The target is a DNA-packaging protein from Lactobacillaceae: MAVTPEDIKNSLRIDVTADDVMIQQYIDNAKAYVQEAVDSDTDLTQYTQYDFAVSLLTQFWYQNRVIDMQQTPYQVVSMIQQLRGLIS

The starting binder is an antibody Fv: VH: QVQLQQSGPRLVRPSQTLSLTCAISGDSITSFKYTWNWIRQSPSRGLEWLGYTIIIGPVYNDYAVSVKSRITVNPDTSRNQFTLQLNSVTPEDTALYYCARVGIKGEIDYWGQGTLVTVSS VL: QSALTQPASVSGSPGQSITISCTGTSSDIGGYNFVSWYQQHPDKAPKVLLYYVSNRPSGVSSRFSGSKSGNTASLTISGLQAEDQADYHCSSVNINLQRVFGGGTKLTVL

Residues are numbered sequentially along each chain. HC and LC mark the antibody's heavy and light chains, and residues with neither label belong to the target. All structures here are computed, and every verdict on binding comes from a prediction about the interface rather than a measurement.

The site centres on the helix from Tyr74 to Leu86. The light chain covers its C-terminal end, around Gly85. The heavy chain covers Tyr74 and Val77 and extends to a neighbouring patch at Ala37 and Asp39. Each candidate is built on the best design so far, called the template, and compared with it.

The first candidate combines HC Y60F and LC Y32L. The HC tyrosine rests on Tyr74 and Val77, and the LC tyrosine on Gln82, Gly85 and Leu86. The pair is predicted to diminish binding. No reliable pose emerges, so the cost could lie in the lost HC hydroxyl, the lost LC ring or both.

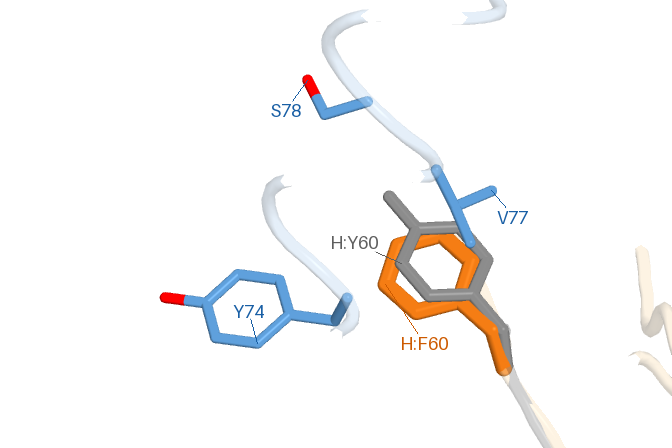
HC Y60F is overlaid on the template pose near Tyr74 and Val77, with the old side chain gray, the new one orange and target residues blue. Only one of the repeated predictions is pictured each time, with dashes for its possible hydrogen bonds; the discussion ignores those that don't recur across predictions.

HC F32S replaces a CDR-H1 ring that lies against Ala37. This candidate is expected to be a weaker binder. Its placement is uncertain, but a small, polar serine probably covers this nonpolar spot poorly.

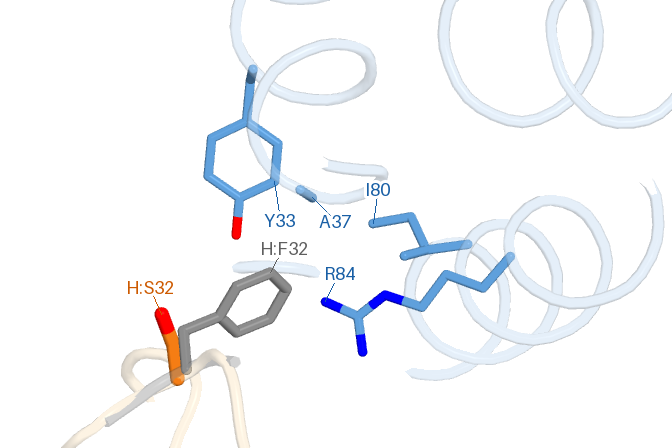
HC F32S is overlaid on the template pose near Tyr33, Ala37 and Ile80.

LC N33D and F34Y alter neighbours in CDR-L1. The asparagine hydrogen-bonds to the backbone of Gly85 and Ile87, while the phenylalanine contacts Arg84 and Gly85. Together the edits are predicted to be harmful. The complex cannot be modelled with confidence; a negative charge may suit the helix's carbonyl-rich end badly, or the added hydroxyl may crowd it.

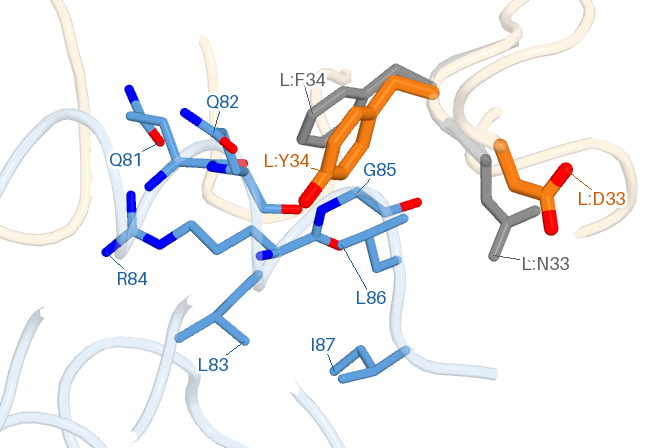
LC N33D and F34Y are overlaid on the template pose beside Arg84, Gly85 and Ile87.

HC Y60M with LC F34N removes the ring on Tyr74 and Val77 and the ring on Arg84 and Gly85. The candidate is predicted to bind more weakly. It has no dependable pose, though losing broad aromatic surfaces is a plausible cause.

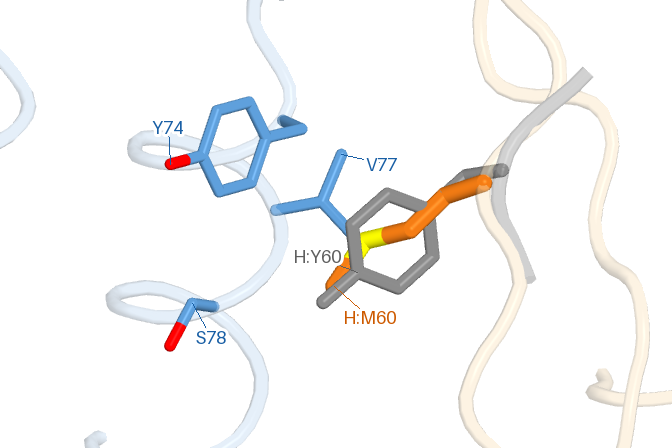
HC Y60M is overlaid on the template pose near Tyr74 and Val77.

HC I54L changes a CDR-H2 residue with no consistent target contact. The edit is predicted to be helpful and enters the template. Leucine only grazes Val77, so the contacts explain little; its different branching may let the loop settle better.

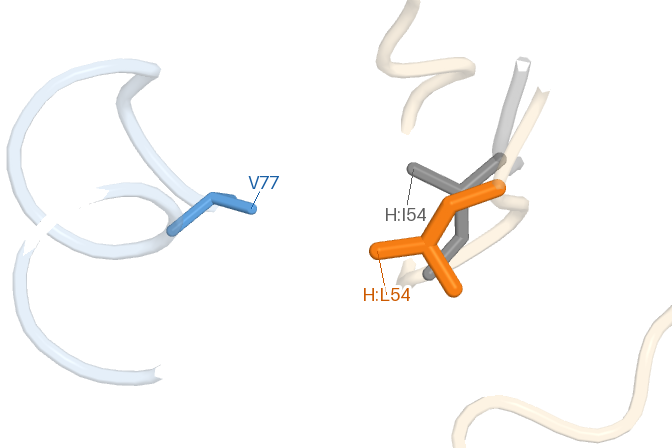
HC I54L is shown beside Val77.

HC I56T is next paired with LC G31N. The isoleucine rests on Val77 and hydrogen-bonds through its backbone to Thr72, while the glycine brushes Leu86. The combination is predicted to be severely damaging. No trustworthy pose results. Threonine may be too short and polar for Val77, but the asparagine could also contribute.

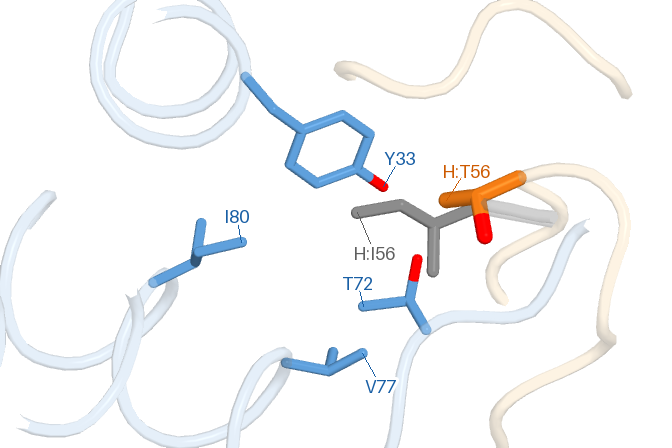
HC I56T is overlaid on the template pose near Thr72 and Val77.

HC I56A and I104L trim that same side chain on Val77 and reshape a CDR-H3 residue touching Asp39 and Arg84. This candidate is expected to be a much weaker binder. Its contacts are unresolved, and although lost nonpolar bulk is again a suspect, the two effects cannot be separated.

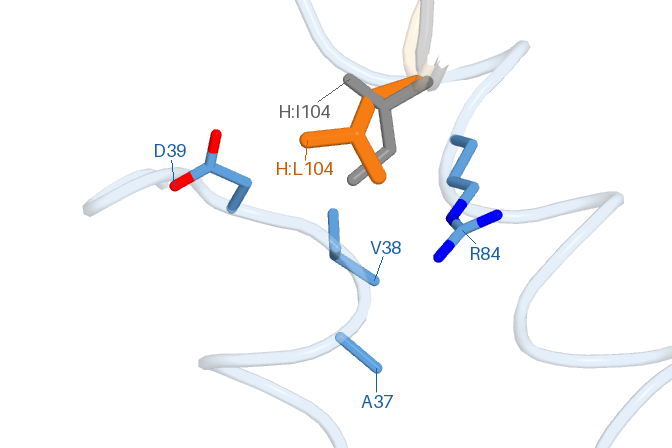
HC I104L is overlaid on the template pose near Asp39 and Arg84.

HC I104K puts a positive charge where isoleucine meets Asp39 and Arg84. It is predicted to boost binding and is carried forward. Lysine lies along Arg84 and hydrogen-bonds to the backbone of Glu36. That bond apparently outweighs both the nearby like charge of Arg84 and the loss of a salt bridge between HC Lys33 and Asp39.

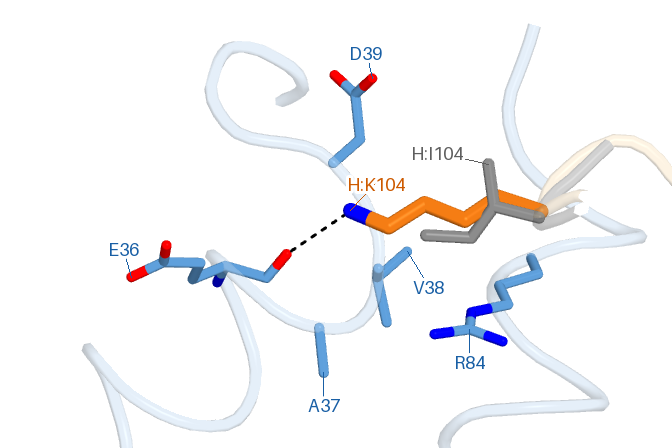
HC I104K is shown with Glu36, Asp39 and Arg84.

HC Y52I removes a hydrogen-bond partner of Gln81, while LC Y32W enlarges the ring over Gln82, Gly85 and Leu86. The result is predicted to bind more weakly. Isoleucine makes no lasting contact, and tryptophan sits on Gln81 and Gln82. The antibody shifts, gaining some heavy-chain packing but losing the bonds from LC Asn33 to Gly85, which suggests a poorer fit at the helix end.

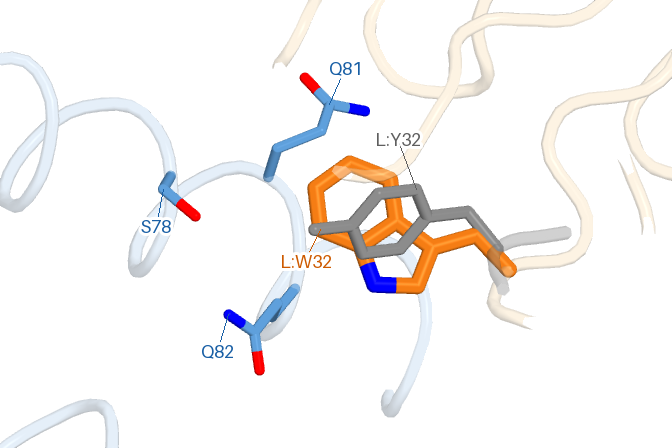
LC Y32W is shown near Gln81 and Gln82, with the template overlaid on the new pose.

LC Y32A alone cuts the side chain on Gln82, Gly85 and Leu86 down to a methyl group. The edit is predicted to diminish binding sharply. No convincing pose remains, and this single change points to the tyrosine as an anchor.

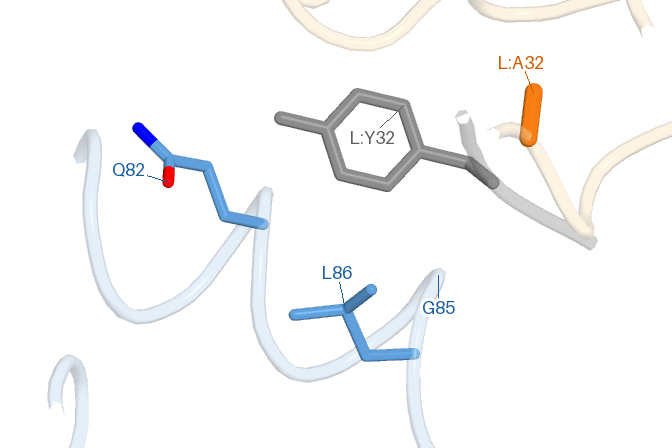
LC Y32A is overlaid on the template pose near Gln82, Gly85 and Leu86.

HC Y52L and Y60R replace the tyrosine bonded to Gln81 and the one against Tyr74 and Val77. The pair is predicted to be harmful. Arginine keeps the packing and hydrogen-bonds to Ser78 and the Tyr74 backbone, and HC Asp62 also bonds to Tyr74. However, the Gln81 bond disappears, as does the bond from HC Ile56 to Thr72. The new contacts seem not to repay these losses.

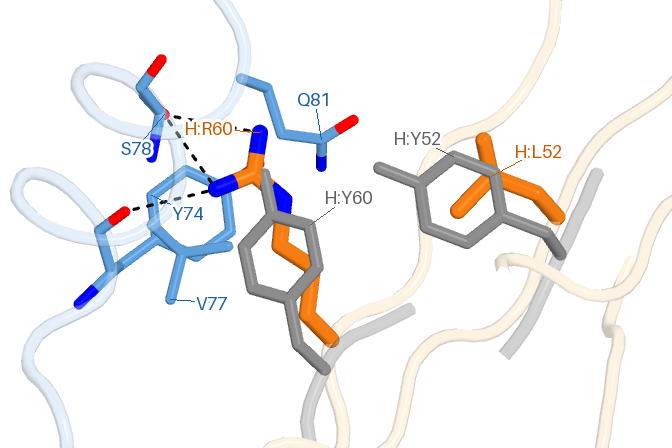
HC Y52L and Y60R are shown with Tyr74, Ser78 and Gln81.

HC I56V accompanies LC G31S. In the present template, the isoleucine touches Val77 and its backbone bonds to Tyr33 and Thr72; the glycine just reaches Leu86. The candidate is expected to be a stronger binder and becomes the template. Valine merely brushes Tyr33, and serine Leu86, but HC Phe32 trades Glu36 for Tyr33, Val77 and Ile80. This nonpolar repacking may account for the gain.

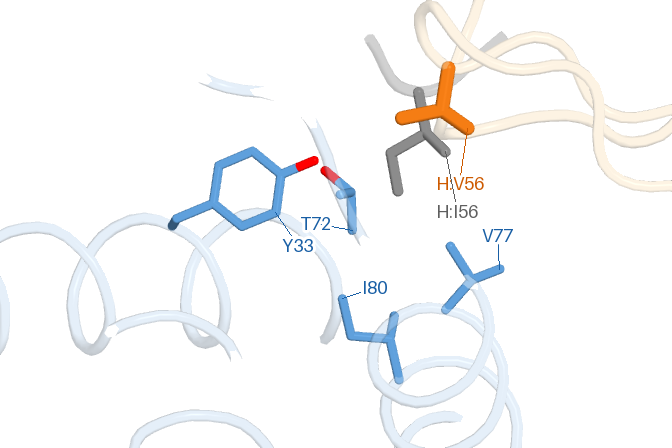
HC I56V is shown with Tyr33, Thr72 and Val77.

HC V56I and P58G restore isoleucine where valine skims Tyr33 and remove a proline resting on Gln71. The combination is predicted to be advantageous, and both edits are kept. HC Ile56 regains Thr72 and Val77, HC Phe32 returns to its earlier packing, and glycine makes no steady contact. Added flexibility may help the loop seat the isoleucine, though neither edit is tested alone.

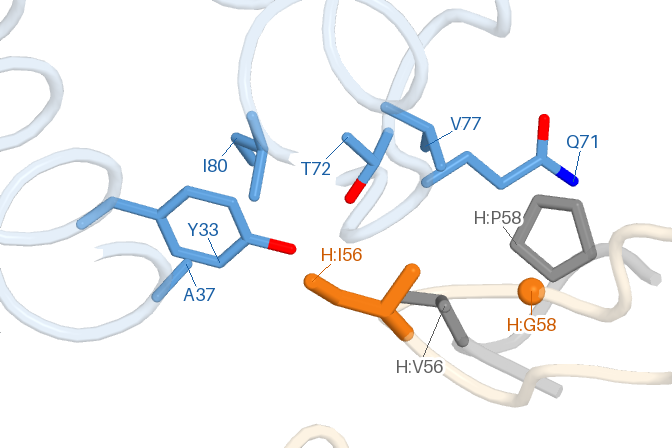
HC V56I and P58G are shown with Gln71, Thr72 and Val77.

LC S31Y places a ring where serine lightly touches Leu86. It is predicted to be harmless, with no clear gain, so the template stands. Tyrosine only skims Gln49 and Leu86, probably burying little surface.

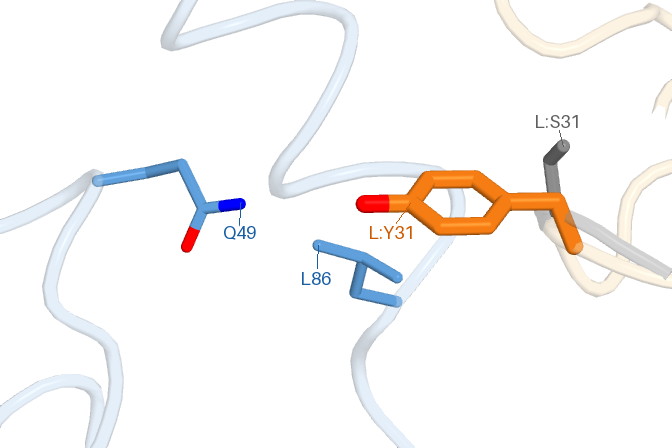
LC S31Y is shown with Gln49 and Leu86.

LC S31I makes the same marginal neighbour of Leu86 nonpolar. Predicted binding is about the same, and serine stays. Isoleucine also scarcely reaches Leu86, suggesting that there is no pocket to fill.

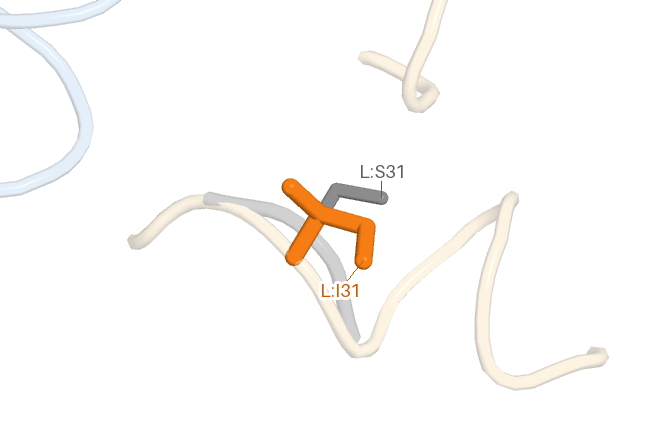
LC S31I is shown with no target residue close enough to draw.

HC G57V and LC Y32T change a glycine lying lightly against Tyr33, Gln70, Gln71 and Thr72, and the tyrosine over Gln82, Gly85 and Leu86. The candidate is predicted to bind far more weakly. It cannot be placed reliably. Given LC Y32A, losing the ring may suffice, although valine could also crowd the heavy-chain loop.

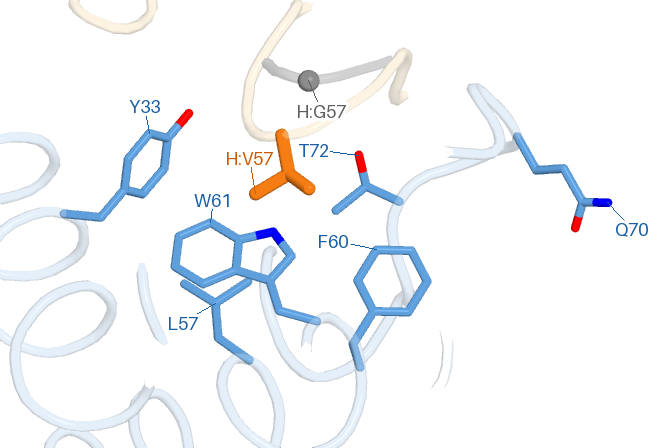
HC G57V is shown with Tyr33, Gln70 and Thr72.

HC L54Y enlarges the leucine that grazes Val77. The edit is predicted to be tolerated without benefit, and the template keeps leucine. Tyrosine presses on Val77 and hydrogen-bonds to Arg84, but the cost of stripping water from polar groups may cancel these gains.

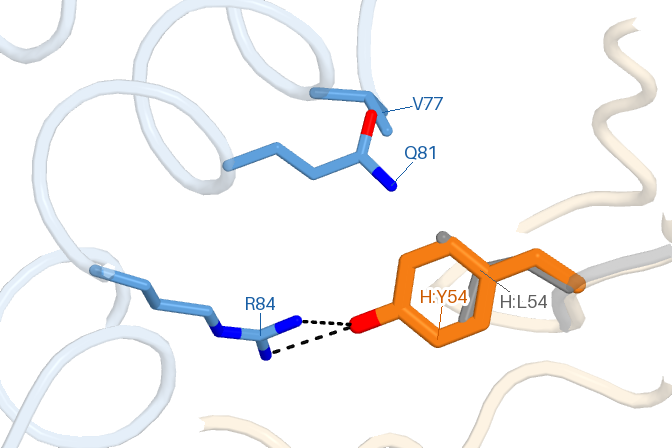
HC L54Y is shown with Val77, Gln81 and Arg84.

LC S31T adds a methyl group to the serine near Leu86. It is predicted to be neutral and is not adopted. The contact remains faint, as befits a position on the rim.

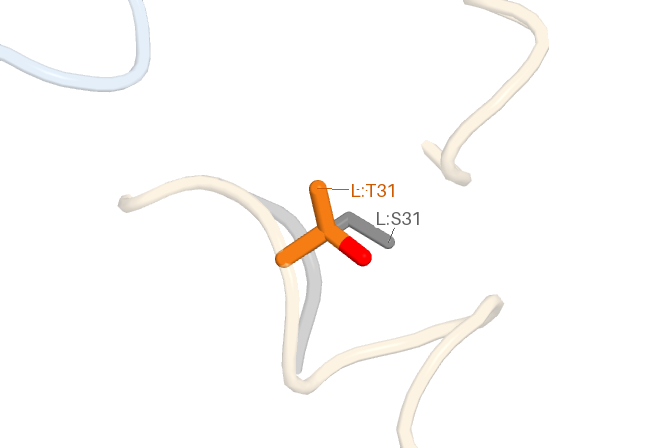
LC S31T is shown with no target residue within drawing range.

The best design carries HC I54L, P58G and I104K with LC G31S, and is predicted to bind far more tightly than the start: VH: QVQLQQSGPRLVRPSQTLSLTCAISGDSITSFKYTWNWIRQSPSRGLEWLGYTLIIGGVYNDYAVSVKSRITVNPDTSRNQFTLQLNSVTPEDTALYYCARVGKKGEIDYWGQGTLVTVSS VL: QSALTQPASVSGSPGQSITISCTGTSSDIGSYNFVSWYQQHPDKAPKVLLYYVSNRPSGVSSRFSGSKSGNTASLTISGLQAEDQADYHCSSVNINLQRVFGGGTKLTVL

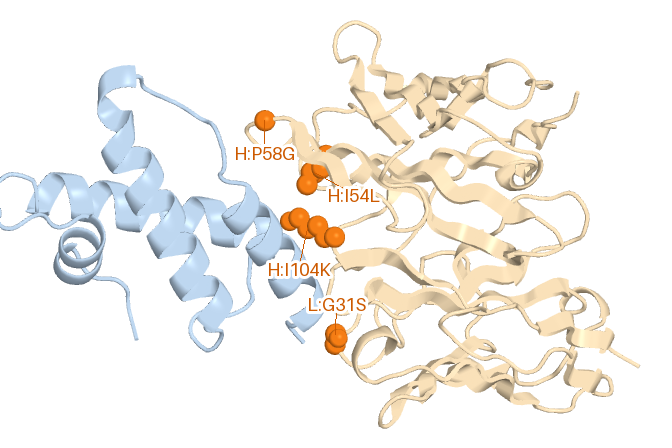
The final complex shows the target in pale blue, the binder in pale orange and side chains that differ from the start as orange spheres.

Against this target, the predictions favour aromatic cover along the main helix. LC Tyr32 has the clearest support, and it surrounds the helix end together with LC Phe34 and LC Tyr52. LC Asn33 bonds to the backbone there, and LC Leu97 rests on Gln81 and Gln82. The favoured heavy chain keeps HC Phe32 on Ala37, HC Tyr52 bonded to Gln81 and HC Tyr60 over Tyr74 and Val77. It also has a branched nonpolar side chain at HC 56, best as isoleucine paired with HC Gly58, leucine or tyrosine at HC 54, and a lysine at HC 104 that reaches the Glu36 backbone. LC 31 accepts varied side chains. The predictions discourage shrinking the interface rings or trading them for extra polar contacts and, on the evidence of paired edits only, putting alanine or threonine at HC 56.